A β-sheet surface gives an antibody a chemical problem: it offers few deep pockets, and charged side chains lie among nonpolar ones, so covering a greasy patch can also strip water from a charge. The site here, on a DUF3168 domain-containing protein from Eggerthellaceae, was made largely of strands, with acids, arginines, valines and a tyrosine close together. The structures and outcomes that follow were all computed, and none was measured at the bench.

The target sequence was: MDARELRRLLLETGMEVHYGHFTGDHPMPYLTYREVGTRDMSADNRALVRTRRWDIDLYTRGKQPEASAKVEALLDAHGIRFSATEYEAADGAFLQTVYEVRLMA

The starting antibody Fv was: VH: QVHLEESGGGLVKPGGSLRLSCVASGFSFSKYIFSWIRQAPGKGLEWLSYIDGQGRSTSNADSMKGRFTISRDNARSSLYLQVHSLRVEDTAVYYCARQPTVRSPKSGDFLHWGQGTLVTVSS VL: QSALTQPPSASGTPGQRVTISCSGSSSIIVDGRPHWYQQLPGTAPKLLIYSYYRQRSGVPDRFSGSRSGTSASLAISGLRSEDEADYYCAAWDSSTNRVVFGTGTKVTVL

Predicted complex (target, then binder):
Amino acid sequence: MDARELRRLLLETGMEVHYGHFTGDHPMPYLTYREVGTRDMSADNRALVRTRRWDIDLYTRGKQPEASAKVEALLDAHGIRFSATEYEAADGAFLQTVYEVRLMA
Amino acid sequence: QVHLEESGGGLVKPGGSLRLSCVASGFSFSKYIFSWIRQAPGKGLEWLSYIDGQGRSTSNADSMKGRFTISRDNARSSLYLQVHSLRVEDTAVYYCARQPTVRSPKSGDFLHWGQGTLVTVSS
Amino acid sequence: QSALTQPPSASGTPGQRVTISCSGSSSIIVDGRPHWYQQLPGTAPKLLIYSYYRQRSGVPDRFSGSRSGTSASLAISGLRSEDEADYYCAAWDSSTNRVVFGTGTKVTVL
Repeated sequence: MDARELRRLLLETGMEVHYGHFTGDHPMPYLTYREVGTRDMSADNRALVRTRRWDIDLYTRGKQPEASAKVEALLDAHGIRFSATEYEAADGAFLQTVYEVRLMA
Repeated sequence: QVHLEESGGGLVKPGGSLRLSCVASGFSFSKYIFSWIRQAPGKGLEWLSYIDGQGRSTSNADSMKGRFTISRDNARSSLYLQVHSLRVEDTAVYYCARQPTVRSPKSGDFLHWGQGTLVTVSS
Repeated sequence: QSALTQPPSASGTPGQRVTISCSGSSSIIVDGRPHWYQQLPGTAPKLLIYSYYRQRSGVPDRFSGSRSGTSASLAISGLRSEDEADYYCAAWDSSTNRVVFGTGTKVTVL
């Protein structure tokens, strides 16, 4: 799965989806996605499987279980394993949920 | 506004015990995972342990093993560190810190810290 | 031997760029995605950067984080006298199930 396929997948949530950067105020909830690098699984110091690491960030005004459930259900339906971490903004204005995923190259 | 305040530090003789407290306000205490972190004078930061919303703690630093007990009282929005058999090397500022996530102890990104409470272990 | 190693010091003049490294095993650097703290004298640490590169809201853009291999880096561009502080990286270590703090770096503004 490449970046274009990931974007198309995330758009199925019905949320705005933006690559890697914030270009002004966006109505919440919205999603961003960004590649963070590769982690190869290897034997004998040679890569056997190449995976690309992606961050998918969900921004909500407060805790919105329905928004996170949409993202998680979509990832589950496509067999994409993830870990999730929630971060509150310093001023409490929004909640950021970070999904760390690995996609095969 | 999230606030954490430690107390219960002080001067204690080697072999003594103290109970450190961290009182929280400004958020739903029971939903969050907390850690204790300490810093000896002029030294770096040392993570000690975490406690989840259900009062479970499944990992701690080797330095803490068998001598420190972490606990919480959700009704009082309070976190505790009971320290026993204190040694001179336990002299440090002790901090409580809140994780940004509510699901997993797998962290290290402590967003909110208390001011710290000083424990001095000396004859 | 610390599980996360930082240089003990770094220095620069006002306006310069200072970079601090944080090195460790893949169970820490790759799996744990290091975070960065600033600690001013007599105060609790303040989270600047989380998960490699994410700026804490309210942190100036001149603080940035990155990773290359099993090394994470904090960069301070446009160095100012108020940046003189101790800096720590930190991460979850998946091999021990513990949080690890780096050895710390004292930044001096000349």

Residues are numbered sequentially along each chain, without an antibody numbering scheme. Antibody residues are marked heavy or light, and all others belong to the target. In the starting model, the heavy CDR-H3 loop lay along the strand carrying Thr85, Tyr87 and Glu88, while light CDR-L1 and CDR-L2 covered the area around Arg53, Asp55, Asp57 and Glu100. This design was the first lead.

The first candidate carried light Arg54Tyr, and its predicted affinity fell sharply. The arginine, in CDR-L2, had formed salt bridges with Asp55 and Asp57 and rested against Val98. The variant gave no reliable pose, so what the tyrosine did could not be seen. Removing a positive charge from beside these acids was a plausible cost in this background, and the starting design remained the current lead.

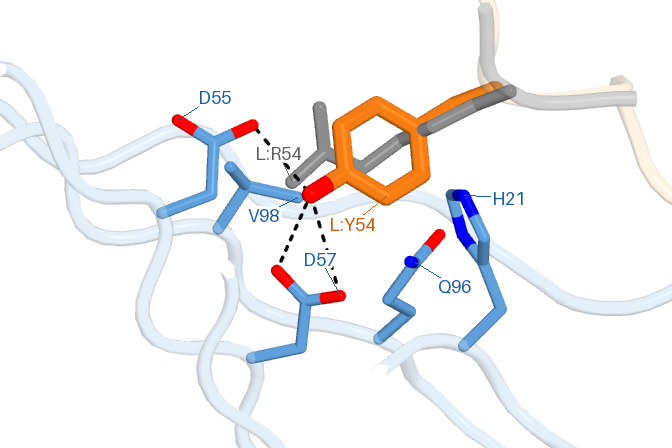
Light Arg54Tyr is shown with target His21, Asp55, Asp57, Gln96 and Val98, with the old side chain gray, the new one orange and target residues blue, as in every close-up. Dashes in these pictures mark polar contacts in a single prediction; a bond that most other predictions lack is treated as absent in the text.

Heavy Asp109Ala together with light Arg33Tyr compromised predicted affinity. Heavy Asp109, in CDR-H3, had hydrogen-bonded to Tyr87 and packed against it. Light Arg33, in CDR-L1, had paired with Asp55 and Glu100, despite lying near the like charge of Arg53. Again the complex could not be placed with confidence. Both mutations removed polar interactions, so neither could be blamed alone, and the pair was dropped.

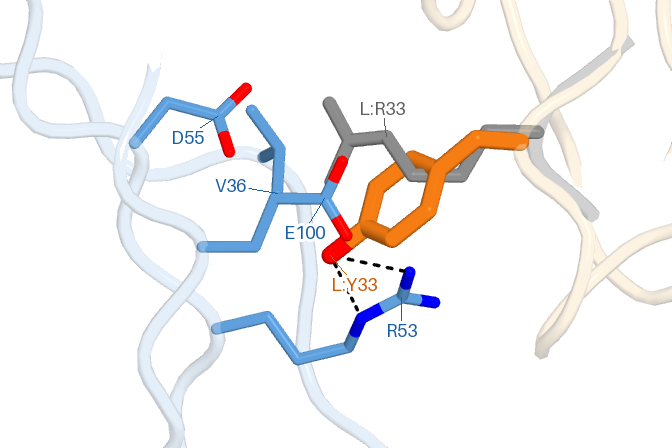
Light Arg33Tyr is shown with target Val36, Arg53, Asp55 and Glu100.

With heavy Thr101Lys and light Arg54Tyr combined, binding was expected to increase over the current lead. Heavy Thr101, in CDR-H3, had packed against Thr85. The lysine lay against Glu86 and made a main-chain hydrogen bond with it, as strands do when they pair, although its charge came near Lys63. Light Tyr54 replaced the arginine's salt bridges with hydrogen bonds to Asp55 and Asp57, and also packed against those acids, Gln96 and Val98. A tyrosine can suit such a mixed patch, offering a hydroxyl to the acids and a ring to nonpolar atoms. Nearby, heavy Val102 gained contact with Thr85, light Tyr52 with Val36, and light Ser57 with Ala89.

The same tyrosine had fared badly alone, so its effect apparently depended on the heavy-chain change. The lysine was never tried by itself, however, and the gain belonged to the pair. Both mutations passed into the new lead.

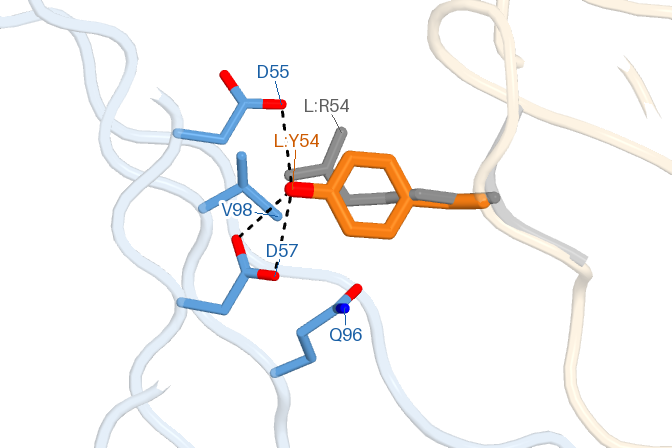
Light Arg54Tyr is shown with target Asp55, Asp57, Gln96 and Val98.

Next came heavy Leu111Tyr, which hurt predicted binding. The leucine, near the end of CDR-H3, had packed against Tyr87, whereas the tyrosine met Ala90 instead. Heavy Arg98 lost its salt bridge to Glu88 as heavy Lys31 gained one, and heavy Lys101 took over from heavy Pro100 against Thr85. The larger ring seemed to disturb the seating of the loop, and the leucine was kept.

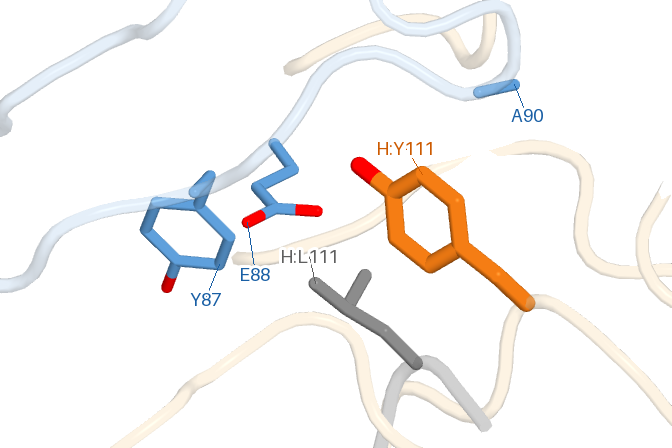
Heavy Leu111Tyr is shown with target Tyr87, Glu88 and Ala90.

The heavy Val102Gln candidate was predicted to bind more avidly than the current lead. Both side chains packed against Thr85, and the only other difference noted was that heavy Lys101 no longer sat close to Lys63. Less repulsion may have helped, as may a polar residue beside the threonine, but the contacts did not settle the reason. The glutamine was carried forward.

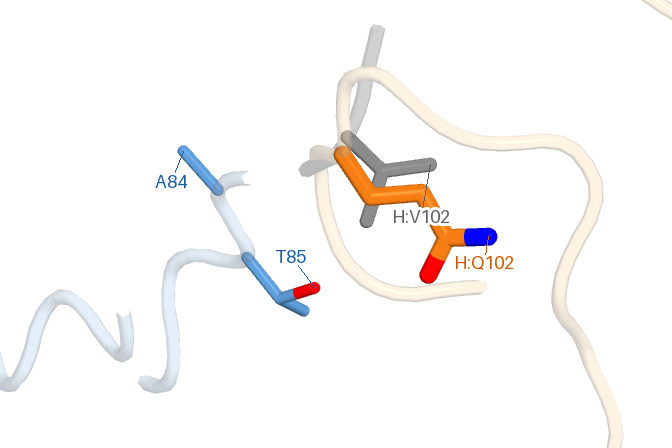
Heavy Val102Gln is shown with target Ala84 and Thr85.

Light Arg33Tyr, this time alone, rendered the antibody a far weaker binder in the prediction. In the current lead, the arginine packed against Val36 and Glu100 while forming salt bridges with Asp55 and Glu100. With tyrosine there, no dependable pose emerged. Pairing with the acids apparently mattered more than any repulsion from Arg53, and the arginine stayed.

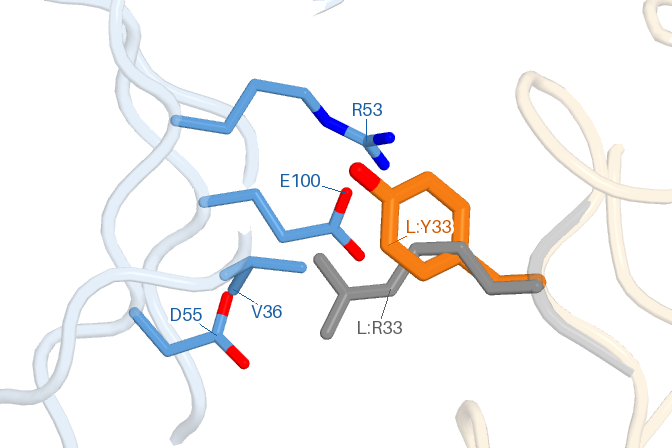
Light Arg33Tyr is laid onto the earlier design's pose, with target Val36, Arg53, Asp55 and Glu100.

For light Tyr50Asn, computed affinity fell below that of the current lead. This framework tyrosine had packed against Tyr87 and hydrogen-bonded to Gln96. Asparagine still touched Tyr87 and formed a hydrogen bond with it, but gave up the bond to Gln96, probably for lack of reach. Farther away, heavy Arg103 lost its links to Glu72 and Ala84, and heavy Lys106 its salt bridge to Glu100. The mutation was not kept.

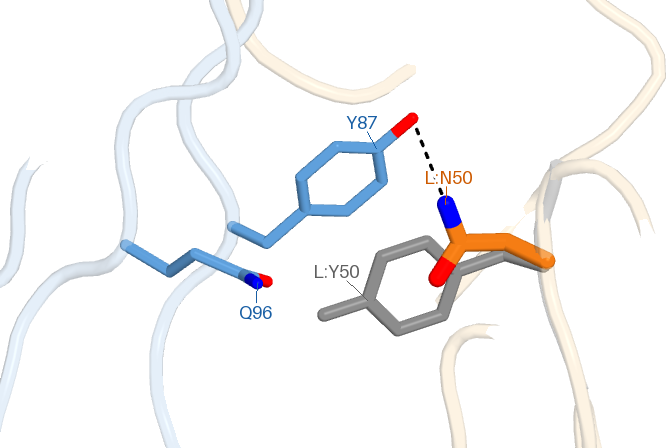
Light Tyr50Asn is shown with target Tyr87 and Gln96.

Predicted affinity was compromised by heavy Asp109Gln. The longer, neutral side chain still packed against Tyr87, but hydrogen-bonded to the backbone of Glu88 in place of the aspartate's bond to the tyrosine. The pose shifted: heavy Pro100 and heavy Gln102 left Thr85, and heavy Lys101 lost its main-chain bond to Glu86. New packing around Tyr87 and Glu88 did not make up for this, suggesting that the aspartate helped keep CDR-H3 aligned with the strand. The lead was unchanged.

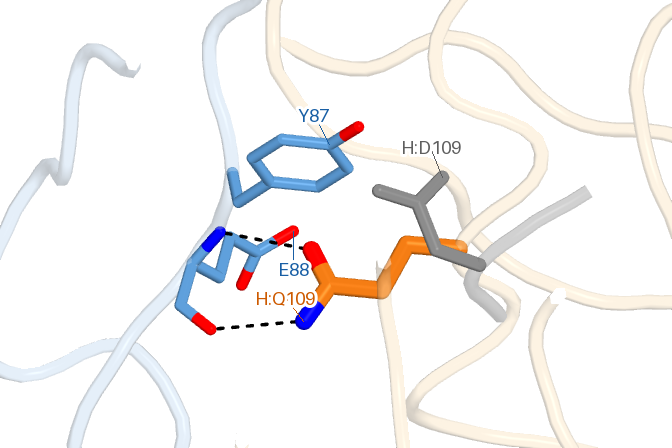
Heavy Asp109Gln is shown with target Tyr87 and Glu88, with the old binder laid onto the new pose.

With heavy Ser104Thr, binding was expected to stay about level with the current lead. This CDR-H3 serine had only grazed Ser83, and threonine made no consistent contact with the target. Heavy Gln102 gained a hydrogen bond to Thr85, while heavy Arg103 and heavy Lys106 lost the same links as in the light Tyr50Asn candidate. Since the outcome hardly moved, those links were a doubtful explanation for losses elsewhere. Serine was retained.

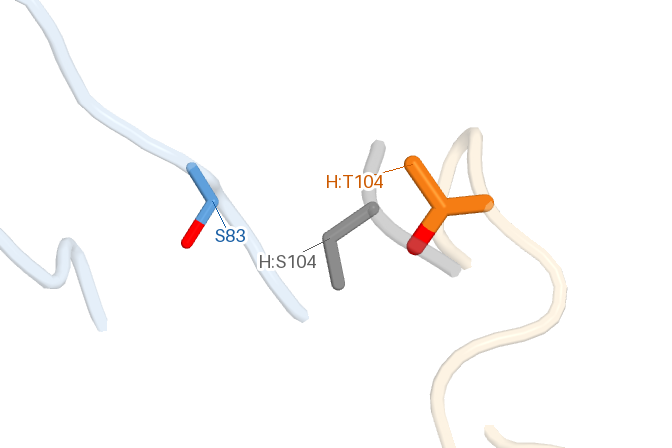
Heavy Ser104Thr is shown with target Ser83.

The pairing of light Arg33Lys with light Tyr54Thr badly hurt predicted binding. Lysine preserved the salt bridges to Asp55 and Glu100, though it packed against Arg53 instead of Val36 and Glu100. Threonine only brushed Gln96, where the tyrosine had hydrogen-bonded to Asp55 and Asp57 and spread across His21, Gln96 and Val98. The vacated patch was the more visible loss, but the two effects could not be separated. Neither mutation was kept.

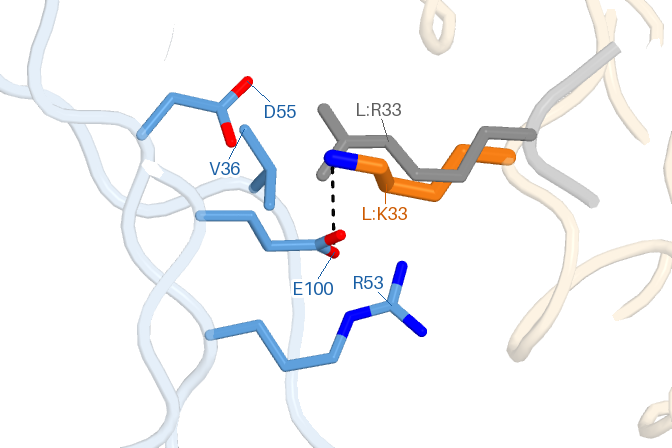
Light Arg33Lys is shown with target Val36, Arg53, Asp55 and Glu100.

The heavy Gln102Ser candidate was likely, by the prediction, to bind more avidly than the current lead. Serine kept the glutamine's packing against Thr85 and added hydrogen bonds to that residue and to the backbone of Ala84. A hydroxyl held close to the main chain seemed well suited to a loop lying tight against a strand, and it had less flexibility to lose on binding. This candidate became the current lead.

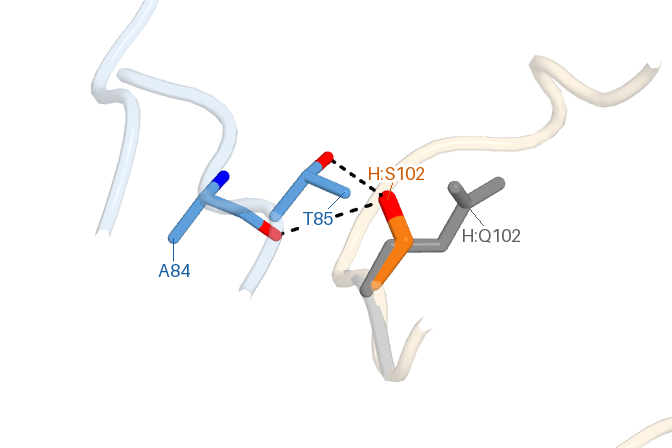
Heavy Gln102Ser is shown with target Ala84 and Thr85.

Heavy Asp109Gly made the antibody less potent in the prediction. Without a side chain, the position lost its hydrogen bond to Tyr87 and scarcely reached the ring. Heavy Ser102 also lost its hydrogen bond to Thr85, and heavy Arg103 its links to Glu72 and Ala84. Glycine may have loosened the loop as well as removing a contact, and the aspartate stayed.

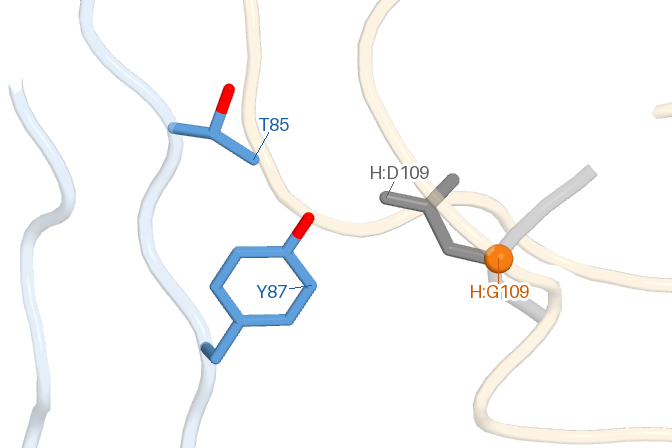
Heavy Asp109Gly is shown with target Thr85 and Tyr87.

For light Arg33Tyr, now in the lead carrying heavy Ser102, predicted affinity fell steeply. The arginine had still been pairing with Asp55 and Glu100 and packing against Val36, and its replacement again left no trustworthy pose. The improved heavy loop evidently could not compensate, and the mutation was discarded.

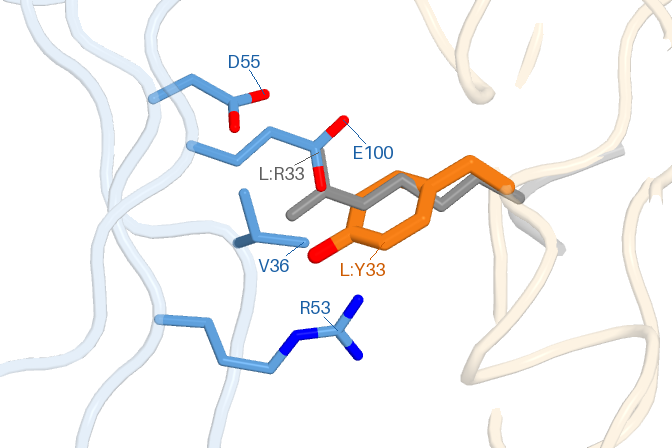
Light Arg33Tyr is laid onto the earlier design's pose, with target Val36, Arg53, Asp55 and Glu100.

Light Tyr52His with light Ser57Leu, both in CDR-L2, severely compromised computed affinity. The tyrosine had packed against Val36, which the smaller histidine hardly reached. Leucine kept the serine's packing against Ala89 and Phe94 but, having no hydroxyl, lost the hydrogen bond to the backbone of Ala90. Light Asp31 gained a salt bridge with Arg53, which did not rescue the candidate. Either mutation could have driven the decline, and both were dropped.

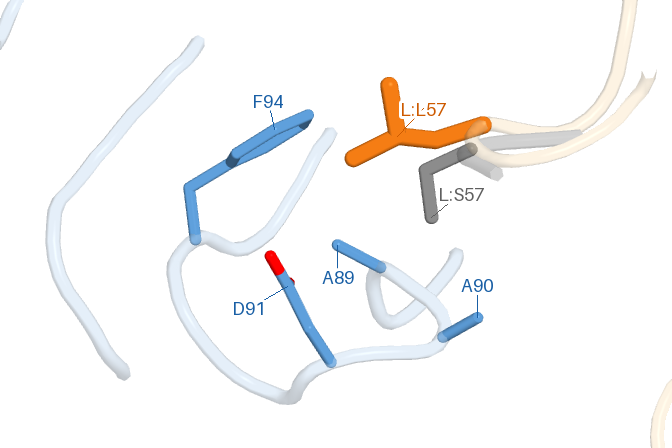
Light Ser57Leu is shown with target Ala89, Ala90, Asp91 and Phe94.

With heavy Ser102Phe, binding was expected to decrease greatly relative to the current lead. Phenylalanine still packed against Thr85 but lost the hydrogen bonds to Thr85 and Ala84. Valine and glutamine had also packed there without those bonds, so the size of the drop hinted that the bulky ring was an additional problem. Serine was kept.

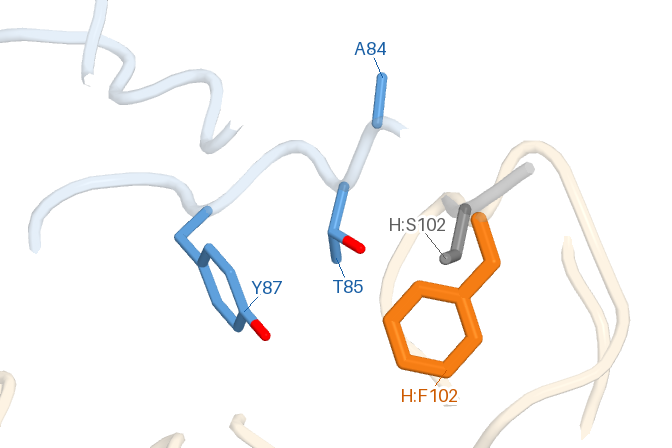
Heavy Ser102Phe is shown with target Ala84, Thr85 and Tyr87.

The best design overall therefore carried heavy Thr101Lys, heavy Val102Ser (reached by way of glutamine) and light Arg54Tyr. It was predicted to bind far better than the starting antibody, with a confidently modelled interface.

Its sequence was: VH: QVHLEESGGGLVKPGGSLRLSCVASGFSFSKYIFSWIRQAPGKGLEWLSYIDGQGRSTSNADSMKGRFTISRDNARSSLYLQVHSLRVEDTAVYYCARQPKSRSPKSGDFLHWGQGTLVTVSS VL: QSALTQPPSASGTPGQRVTISCSGSSSIIVDGRPHWYQQLPGTAPKLLIYSYYYQRSGVPDRFSGSRSGTSASLAISGLRSEDEADYYCAAWDSSTNRVVFGTGTKVTVL

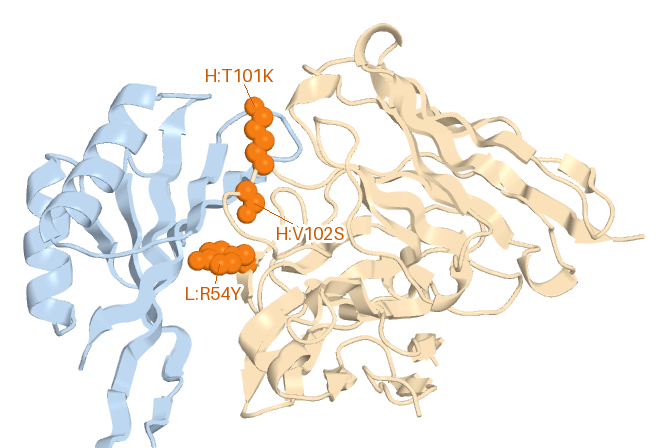
The whole final complex is shown with the target pale blue, the binder pale orange and the side chains that differ from the start as orange spheres.

The predictions favored a binder that held two parts of this sheet together. Along the strand from Ala84 to Glu88, they favored a close-fitting CDR-H3, with heavy Lys101 pairing its backbone with Glu86 and a small hydroxyl side chain at heavy 102 bonding to Ala84 and Thr85. Tyr87 was best served by an aspartate at heavy 109, a leucine at heavy 111 and a tyrosine at light 50 that also reached Gln96.

At the acidic patch, they favored arginine at light 33 for Asp55 and Glu100, and tyrosine at light 54 for Asp55, Asp57 and Val98, though that tyrosine was beneficial only in the company of heavy Lys101. Light Tyr52 against Val36 and light Ser57 beside Ala90 appeared worth keeping, on the evidence of a joint mutation, while heavy 104 tolerated a conservative change. The changes to avoid were aromatic rings at light 33, heavy 102 and heavy 111, a shorter side chain at light 50, and loss of the aspartate's hydrogen bond to Tyr87.